Nanobody variants against bacterial small ribosomal subunit protein bS6

Target sequence: MRIYELIYILKPNLADEETEAAIAQFTKAIEEGGGTIDKIDRWGKRRLAYEVQHQTEGYYVLVQYSVKQDHGLSKEIERRLGVADAVIKYMTVRIDEDLQRIAKLKKKREMRAANRPPAAAAEARPKPRPAATTPGAPEAPAPGPAAPEGT

Starting nanobody, numbered sequentially along the chain: EVQLVESGGGLVQPGGSLRLSCAASGFTFNYRAPAWFRQAPGKEREGVSGIQPEIALIYYADSVKGRFTISSDNAKNTVYLQMNSLRPEDTAVYYCARYYIGPLRNLRPSDFDYWGKGTLVTVSS

The two are predicted to dock like this:
């Protein structure tokens, strides 16, 4: 199973009907090619970081879709996006491996949390420990984001 | 292995400028250039700026719009933050972090899976 994240940007001054027709067109193309639509997210108009085809804004659409076997579907969808007059920019990224890695990291964090003894009454009266005077058993450092696996 | 190394912090007077760099190794940017966060003493970590040039997307926190400029150099695997018109409230440890999935809509720390050690910026007269 491959999972793709497709982002495409439509011209900002399309009529609402034209915008929806374009979204429907590419959605249908994905489904006809054997893809399953997982999510369509209409971000709407946003300022572009730089000018694209003389536009300073664009209408962003995010589509997450899945396909059991990619017999060229993602390339064909990008080909259609590349020739569509309404589309000023697009990108597809395969995300299934990233999702698996993130799920593994979350599972590892949950297992570490489940294996720690619960801190009885810790929320009632936590005592701050000055870093300079605390003996070598420090409280957990202020948590940053979870460390990636393998670092 | 994935590493993010921030540099360019230091002491600067109000109204001054600094340029931060984030050198990345161990991964391909894949439109997910690292974003900038900061954490002032006694405050929660907050998003500052992010860029995804392949989809022409850029984000700035309201408190830094017009003063800070983010850029990326994918050939050097490096993201920059040009900070102008610095104020004492910009004093913080600045971190770069890698977004783990999806396009950059906002800068929530929970959406980032790799973090650098940070670089200290102090804005004081």
């Amino acid at each position: 199973m491959r999972i793709y994240e497709l982002i495409y940007i439509l011209k900002p001054n399309l009529a609402d009907e034209e915008t929806e027709a374009a979204i429907a067109q590419f959605t249908k193309a994905i489904e006809e090619g054997g893809g399953t639509i997982d999510k369509i997210d209409r971000w709407g108009k946003r300022r572009l970081a730089y000018e694209v085809q003389h536009q300073t804004e664009g209408y962003y659409v995010l589509v997450q879709y899945s396909v059991k076997q990619d017999h060229g579907l993602s390339k064909e969808i990008e080909r259609r996006l590349g020739v569509a007059d309404a589309v000023i920019k697009y990108m597809t990224v395969r995300i299934d491996e990233d999702l698996q890695r993130i799920a593994k990291l979350k599972k590892k964090r949950e297992m570490r949390a489940a294996n720690r003894p619960p801190a009885a009454a810790a929320e009632a009266r936590p005592k701050p420990r000055p870093a300079a005077t605390t003996p070598g058993a420090p409280e957990a450092p202020a948590p940053g984001p979870a460390a990636p696996e393998g670092t | 292995e994935v590493q993010l190394v921030e540099s360019g912090g230091g002491l600067v007077q109000p109204g001054g400028s600094l340029r931060l760099s984030c050198a990345a190794s161990g991964f391909t940017f894949n439109y997910r250039a690292p974003a900038w966060f900061r954490q002032a003493p006694g405050k929660e970590r907050e998003g500052v700026s992010g860029i995804q040039p392949e989809i022409a997307l850029i984000y700035y926190a309201d408190s830094v719009k017009g003063r800070f400029t983010i850029s990326s150099d994918n050939a050097k695997n490096t993201v920059y933050l040009q900070m102008n018109s610095l104020r004492p409230e910009d004093t913080a440890v600045y971190y770069c972090a890698r977004y783990y999935i999806g396009p950059l809509r906002n800068l929530r720390p929970s959406d980032f899976d790799y973090w650098g050690k940070g670089t200290l910026v102090t804005v004081s007269s």

All structures and changes in binding were predicted computationally, and none was confirmed by measurement.

Variant 1. P53L and I55E changed CDR2, where Pro53 hydrogen-bonded through backbone to target Tyr50, and Ile55 packed against target Ile7 and Met91 and made a backbone hydrogen bond to Tyr60. The pair may have rendered the binder far less potent than the starting design, which remained the current lead. No reliable pose emerged. Losing proline's rigidity or placing a charge against hydrophobic residues could have been responsible.

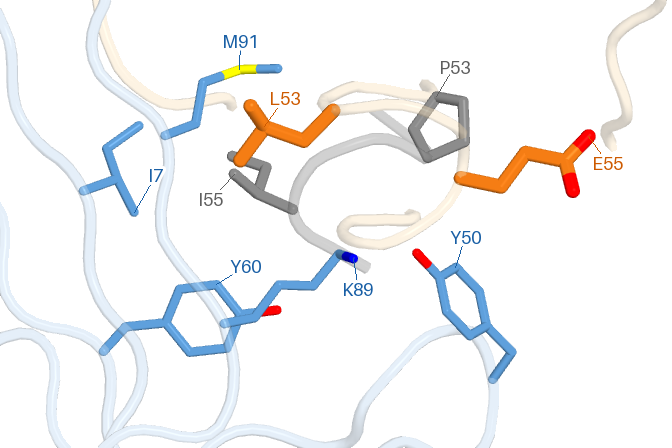
I55E and P53L laid onto the earlier pose near target Ile7, Tyr50, Tyr60 and Met91, with old side chains gray, new ones orange and target residues blue. Throughout, dashed lines are the polar contacts of just the one model drawn; the text goes by what most predictions agree on, which may be fewer bonds.

Variant 2. A56F replaced a CDR2 alanine that lay against target Leu48 and Tyr50, with backbone hydrogen bonds to Ala49 and Tyr60; Y114N replaced a CDR3 residue without steady contacts. The binder likely ranked alongside the current lead, and neither mutation was kept. Phe56 additionally reached target Ile9, Val52 and Lys89, but the bonds to target Tyr60 and Tyr50 from binder positions 56 and 53 disappeared, perhaps cancelling the gain.

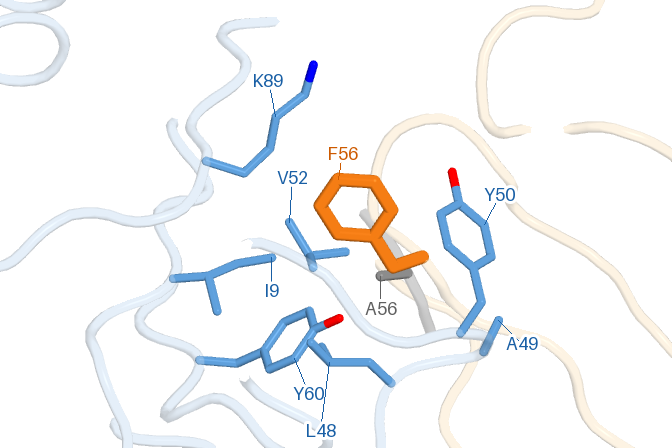
A56F among target Ile9, Leu48, Tyr50, Val52 and Lys89.

Variant 3. Y100L and P103I changed CDR3, where Tyr100 rested on target Ile102 and Pro103 on target Glu5, Ile7, Trp43 and Leu62. They yielded a binder predicted to grip far more firmly, and it became the current lead. Leu100 still met target Ile102, while Ile103 packed against target Ile7, Leu62 and Met91 and formed a backbone hydrogen bond to Glu5. Unlike proline, isoleucine has a backbone NH to donate, a plausible advantage, although neither mutation was tested alone.

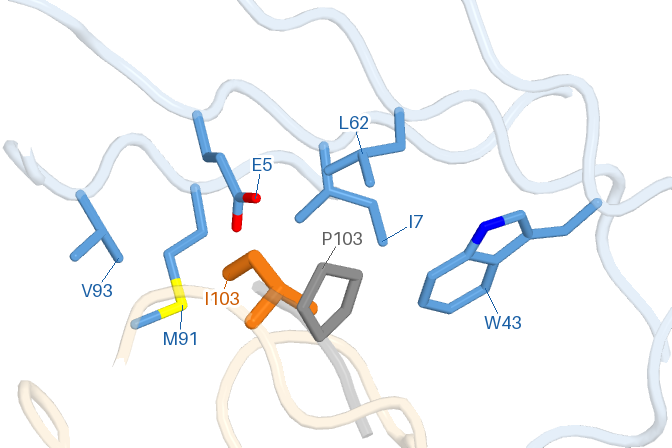
P103I beside target Glu5, Ile7, Trp43, Leu62 and Met91.

Variant 4. R108D and S110E made two CDR3 positions acidic, neither of which had a steady target contact. They may have left the binder about as potent as the current lead, and were dropped. Asp108 found no partner and Glu110 only grazed target Arg129, so charge here seemed to matter little.

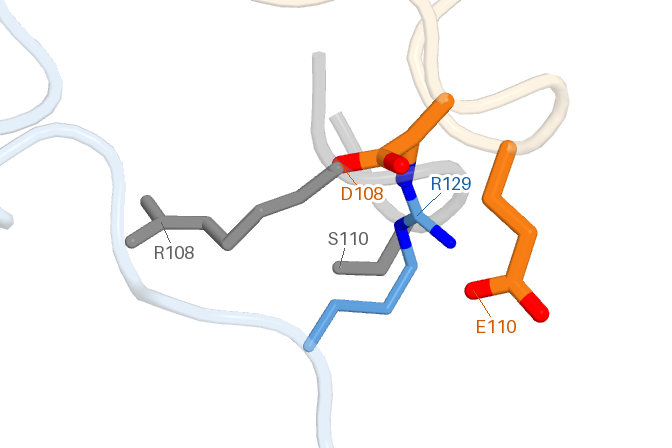
R108D and S110E with target Arg129.

Variant 5. I101M replaced a CDR3 isoleucine nestled among target Ile95, Asp98, Leu99 and Ile102; F112G removed a ring without steady target contacts. The binder likely ranked below the current lead, which stood. Met101 lay against target Glu5 instead, and binder Ile103 lost its bond to that residue. Leaving the largely hydrophobic patch probably hurt, though Gly112 might also have loosened the loop.

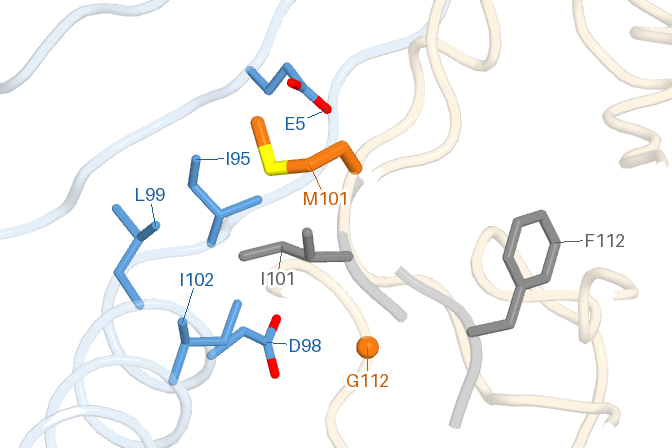
I101M and F112G with target Glu5, Ile95, Asp98, Leu99 and Ile102.

Variant 6. I58T changed a CDR2 residue that touched target Ala49 and made a backbone hydrogen bond to Arg46; L100A shortened the side chain resting on target Ile102. The resulting binder was predicted to grip more firmly and became the current lead, carrying Thr58, Ala100 and Ile103. Thr58 kept both interactions, Ala100 only brushed target Asp98, Arg101 and Ile102, and binder Tyr31 regained contact with target Met91. These contacts did not clearly explain the gain.

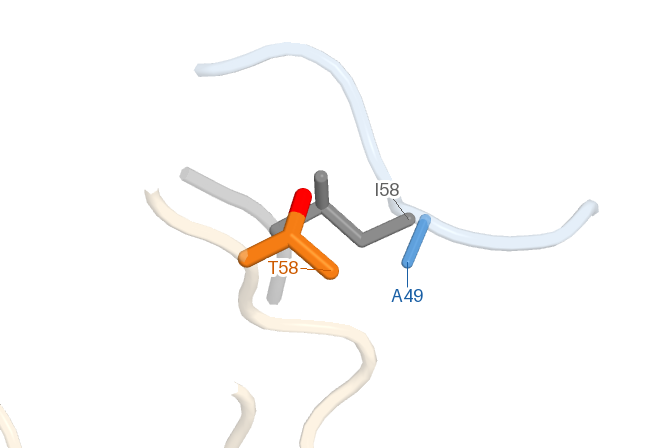
I58T next to target Ala49.

Variant 7. I55Y enlarged the isoleucine now packed against target Ile7 and Tyr60, and Y114K replaced a tyrosine that skimmed target Arg101. They may have rendered the binder far less potent than the current lead, and were discarded. Tyr55 met target Ile7 and Met91, Lys114 made no steady contact, and binder Thr58 lost its bond to target Arg46. The ring may have displaced CDR2.

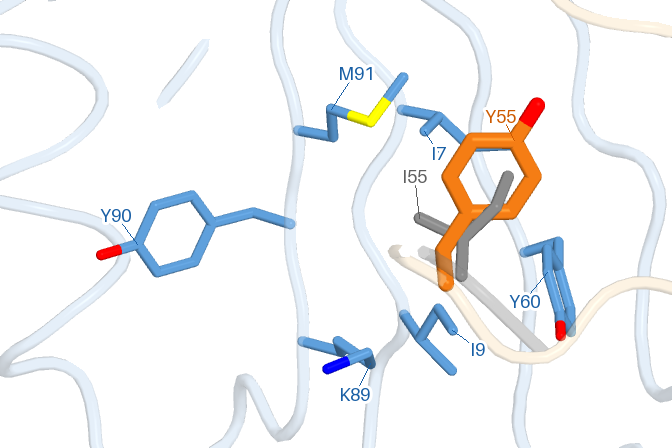
I55Y among target Ile7, Tyr60 and Met91.

Variant 8. R105G removed a CDR3 arginine that formed a salt bridge with target Glu5 and lay on Trp43; D111E lengthened a residue without steady contacts. The binder likely ranked level with the current lead, which was retained. Gly105 hardly reached target Trp43 and Glu111 remained unengaged. The salt bridge appeared dispensable, perhaps offset by new packing of binder Ile103 against target Glu5.

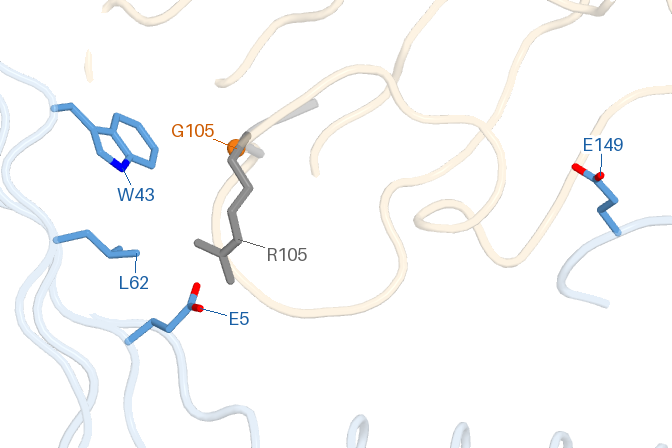
R105G near target Glu5, Trp43 and Leu62.

Variant 9. I55E put an acid in place of the isoleucine against target Ile7 and Tyr60, while D113N neutralized the CDR3 partner in a salt bridge with target Arg101. The predicted grip was less firm than that of the current lead, so neither was kept. Glu55 sat against target Ile7, Tyr90 and Met91, and Asn113 scarcely touched Arg101. Either partly burying a charge or losing the ion pair could account for the decline.

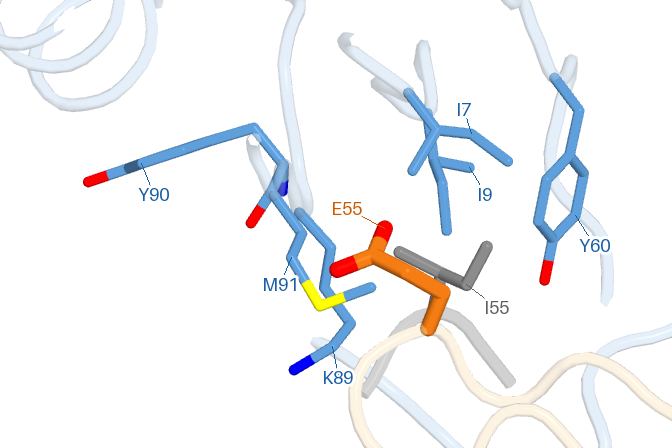
I55E near target Ile7, Tyr60, Tyr90 and Met91, with the old binder laid onto the new pose.

Variant 10. L57G removed a CDR2 side chain packed against target Trp43, Arg46 and Tyr60; G102A added a methyl where CDR3 passed lightly over target Glu5, Val93 and Ile95. The pair may have made the binder far less potent, leaving the current lead in place. Ala102 met target Val93, but Gly57 retained only glancing contacts and binder Thr58 lost its bond to target Arg46. Uncovering the aromatic surface was a likely cost, though not isolated.

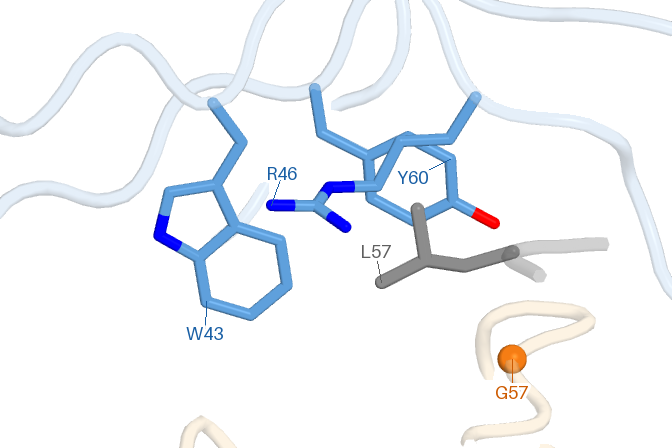
L57G beside target Trp43, Arg46 and Tyr60.

Variant 11. G102L enlarged the same glycine, near target Val93 and Ile95, and Y114W replaced the tyrosine at the edge of target Arg101. The binder likely ranked below the current lead and was set aside. Leu102 packed against target Val93 and Trp114 had no steady partner, while binder Ile101 lost target Ile95 and Leu99. A bulky side chain at 102 may have pulled its neighbor off that patch.

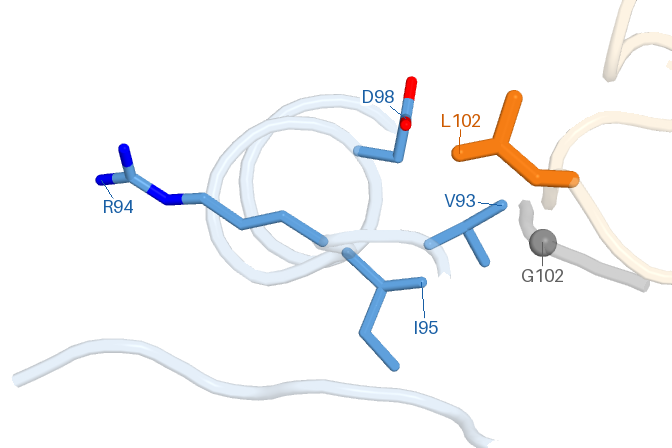
G102L near target Val93, Arg94, Ile95 and Asp98, with the old binder laid onto the new pose.

Variant 12. A100R replaced the alanine brushing target Asp98, Arg101 and Ile102; I103Y replaced the isoleucine packed against target Ile7 and Leu62. They yielded a binder expected to grip less firmly than the current lead, and were not carried forward. Arg100 lay on target Ile102, and Tyr103 added hydrogen bonds to the target backbone at Glu5, Met91, Thr92 and Val93. The richer contacts did not explain the outcome; burying a hydroxyl or bringing positive charge near target Arg101 may have been costly.

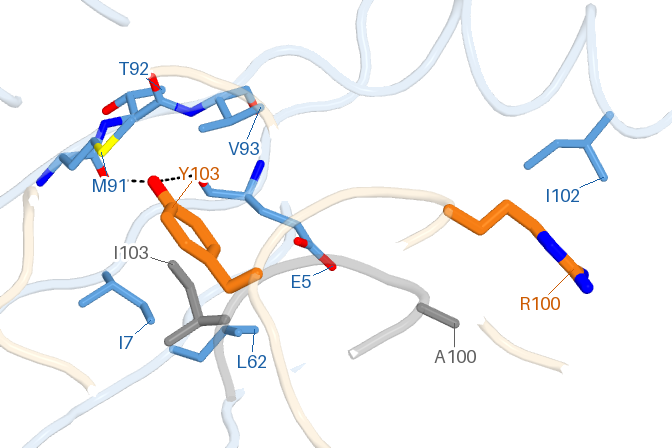
I103Y and A100R with target Glu5, Ile7, Leu62, Met91, Val93 and Ile102.

Variant 13. E54P changed a CDR2 residue resting on target Met91, and D111F replaced an aspartate without steady contacts. They may have left the binder as potent as the current lead, which stayed. Pro54 still met target Met91, suggesting that the acid was unnecessary. Phe111 reached Ala140 in the target's probably flexible tail, with no evident benefit.

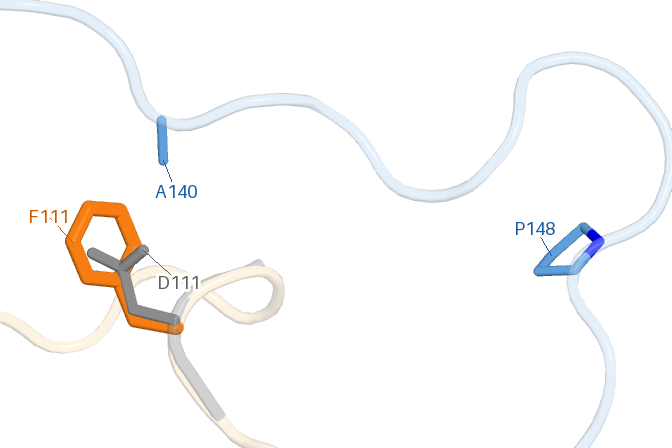
D111F near target Ala140 and Pro148.

Variant 14. Y31V shrank the CDR1 tyrosine on target Met91, and I55F placed a ring where isoleucine met target Ile7 and Tyr60. The binder likely ranked far below the current lead and was discarded. Val31 touched target Val93 instead, while Phe55 added target Ile9, Lys89, Tyr90 and Met91. However, binder Ala56 and Thr58 lost their backbone hydrogen bonds to target Tyr60 and Arg46. As with Tyr55, bulk seemed to unseat CDR2, though Val31 may have contributed.

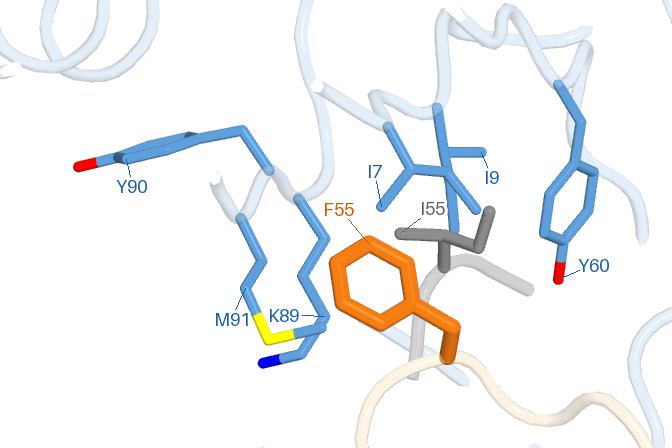
I55F among target Ile7, Ile9, Tyr60, Lys89, Tyr90 and Met91.

Variant 15. Q52Y replaced a CDR2 glutamine lying on target Met91, and I101V trimmed the isoleucine among target Ile95, Asp98, Leu99 and Ile102. This binder was predicted to grip less firmly than the current lead, and was not adopted. Both new residues kept the same partners, so the contacts offered no clear explanation. Valine may have filled the patch less well.

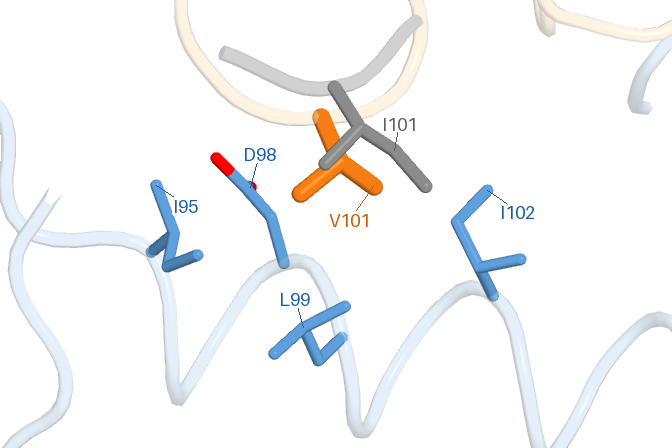
I101V among target Ile95, Asp98, Leu99 and Ile102.

Variant 16. L57E put an acid in place of the leucine on target Trp43, Arg46 and Tyr60; R98Y removed a CDR3 positive charge close to target Arg101. They may have rendered the binder far less potent than the current lead, and were dropped. Glu57 formed a salt bridge with target Arg46 and a hydrogen bond to Tyr60, but no longer covered Trp43. Tyr98 had no steady contact, and the links from binder Thr58 to target Arg46 and binder Asp113 to target Arg101 broke. Polar contacts apparently could not replace leucine's packing, although R98Y might share the blame.

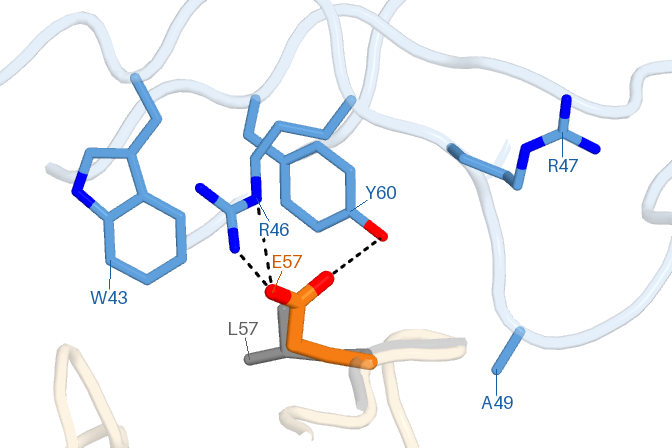
L57E beside target Trp43, Arg46 and Tyr60.

The best design overall was variant 6, differing from the start by I58T, Y100A and P103I. It was predicted to bind far better than the starting nanobody, with a confidently modelled interface.

Final sequence: EVQLVESGGGLVQPGGSLRLSCAASGFTFNYRAPAWFRQAPGKEREGVSGIQPEIALTYYADSVKGRFTISSDNAKNTVYLQMNSLRPEDTAVYYCARYAIGILRNLRPSDFDYWGKGTLVTVSS

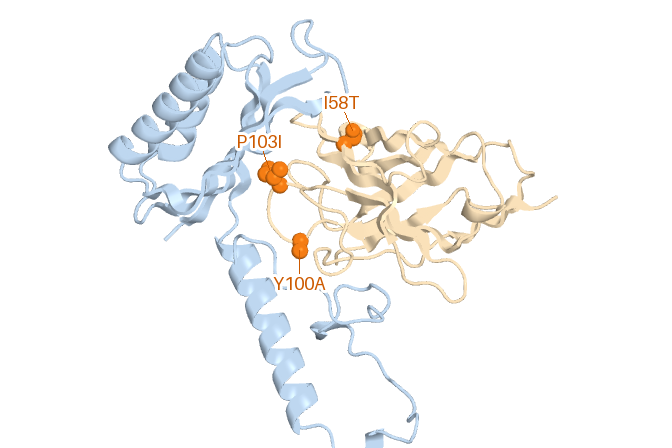
The final complex, with the target pale blue, the binder pale orange and side chains differing from the start as orange spheres.

Because mutations came in pairs, preferences at single positions remained inferences. The predictions favored aliphatic side chains at four binder positions: Ile55 against target Ile7 and Tyr60; Leu57 over target Trp43, Arg46 and Tyr60; Ile101 among target Ile95, Leu99 and Ile102; and Ile103 against target Ile7 and Leu62, with its backbone bonded to Glu5. They also favored small residues at binder positions 100 and 102, threonine at 58, and intact CDR2 backbone bonds to target Arg46, Ala49 and Tyr60. Binder Tyr31 on target Met91 and the salt bridges from binder Arg32 and Asp113 to target Asp98 and Arg101, respectively, completed the modelled interface, while binder positions 54, 105, 108, 110 and 111 tolerated the changes tried. The predictions argued against rings at binder positions 55 and 103, acids at 55 and 57, removal of the Leu57 side chain, and extra contacts gained at the expense of backbone hydrogen bonds.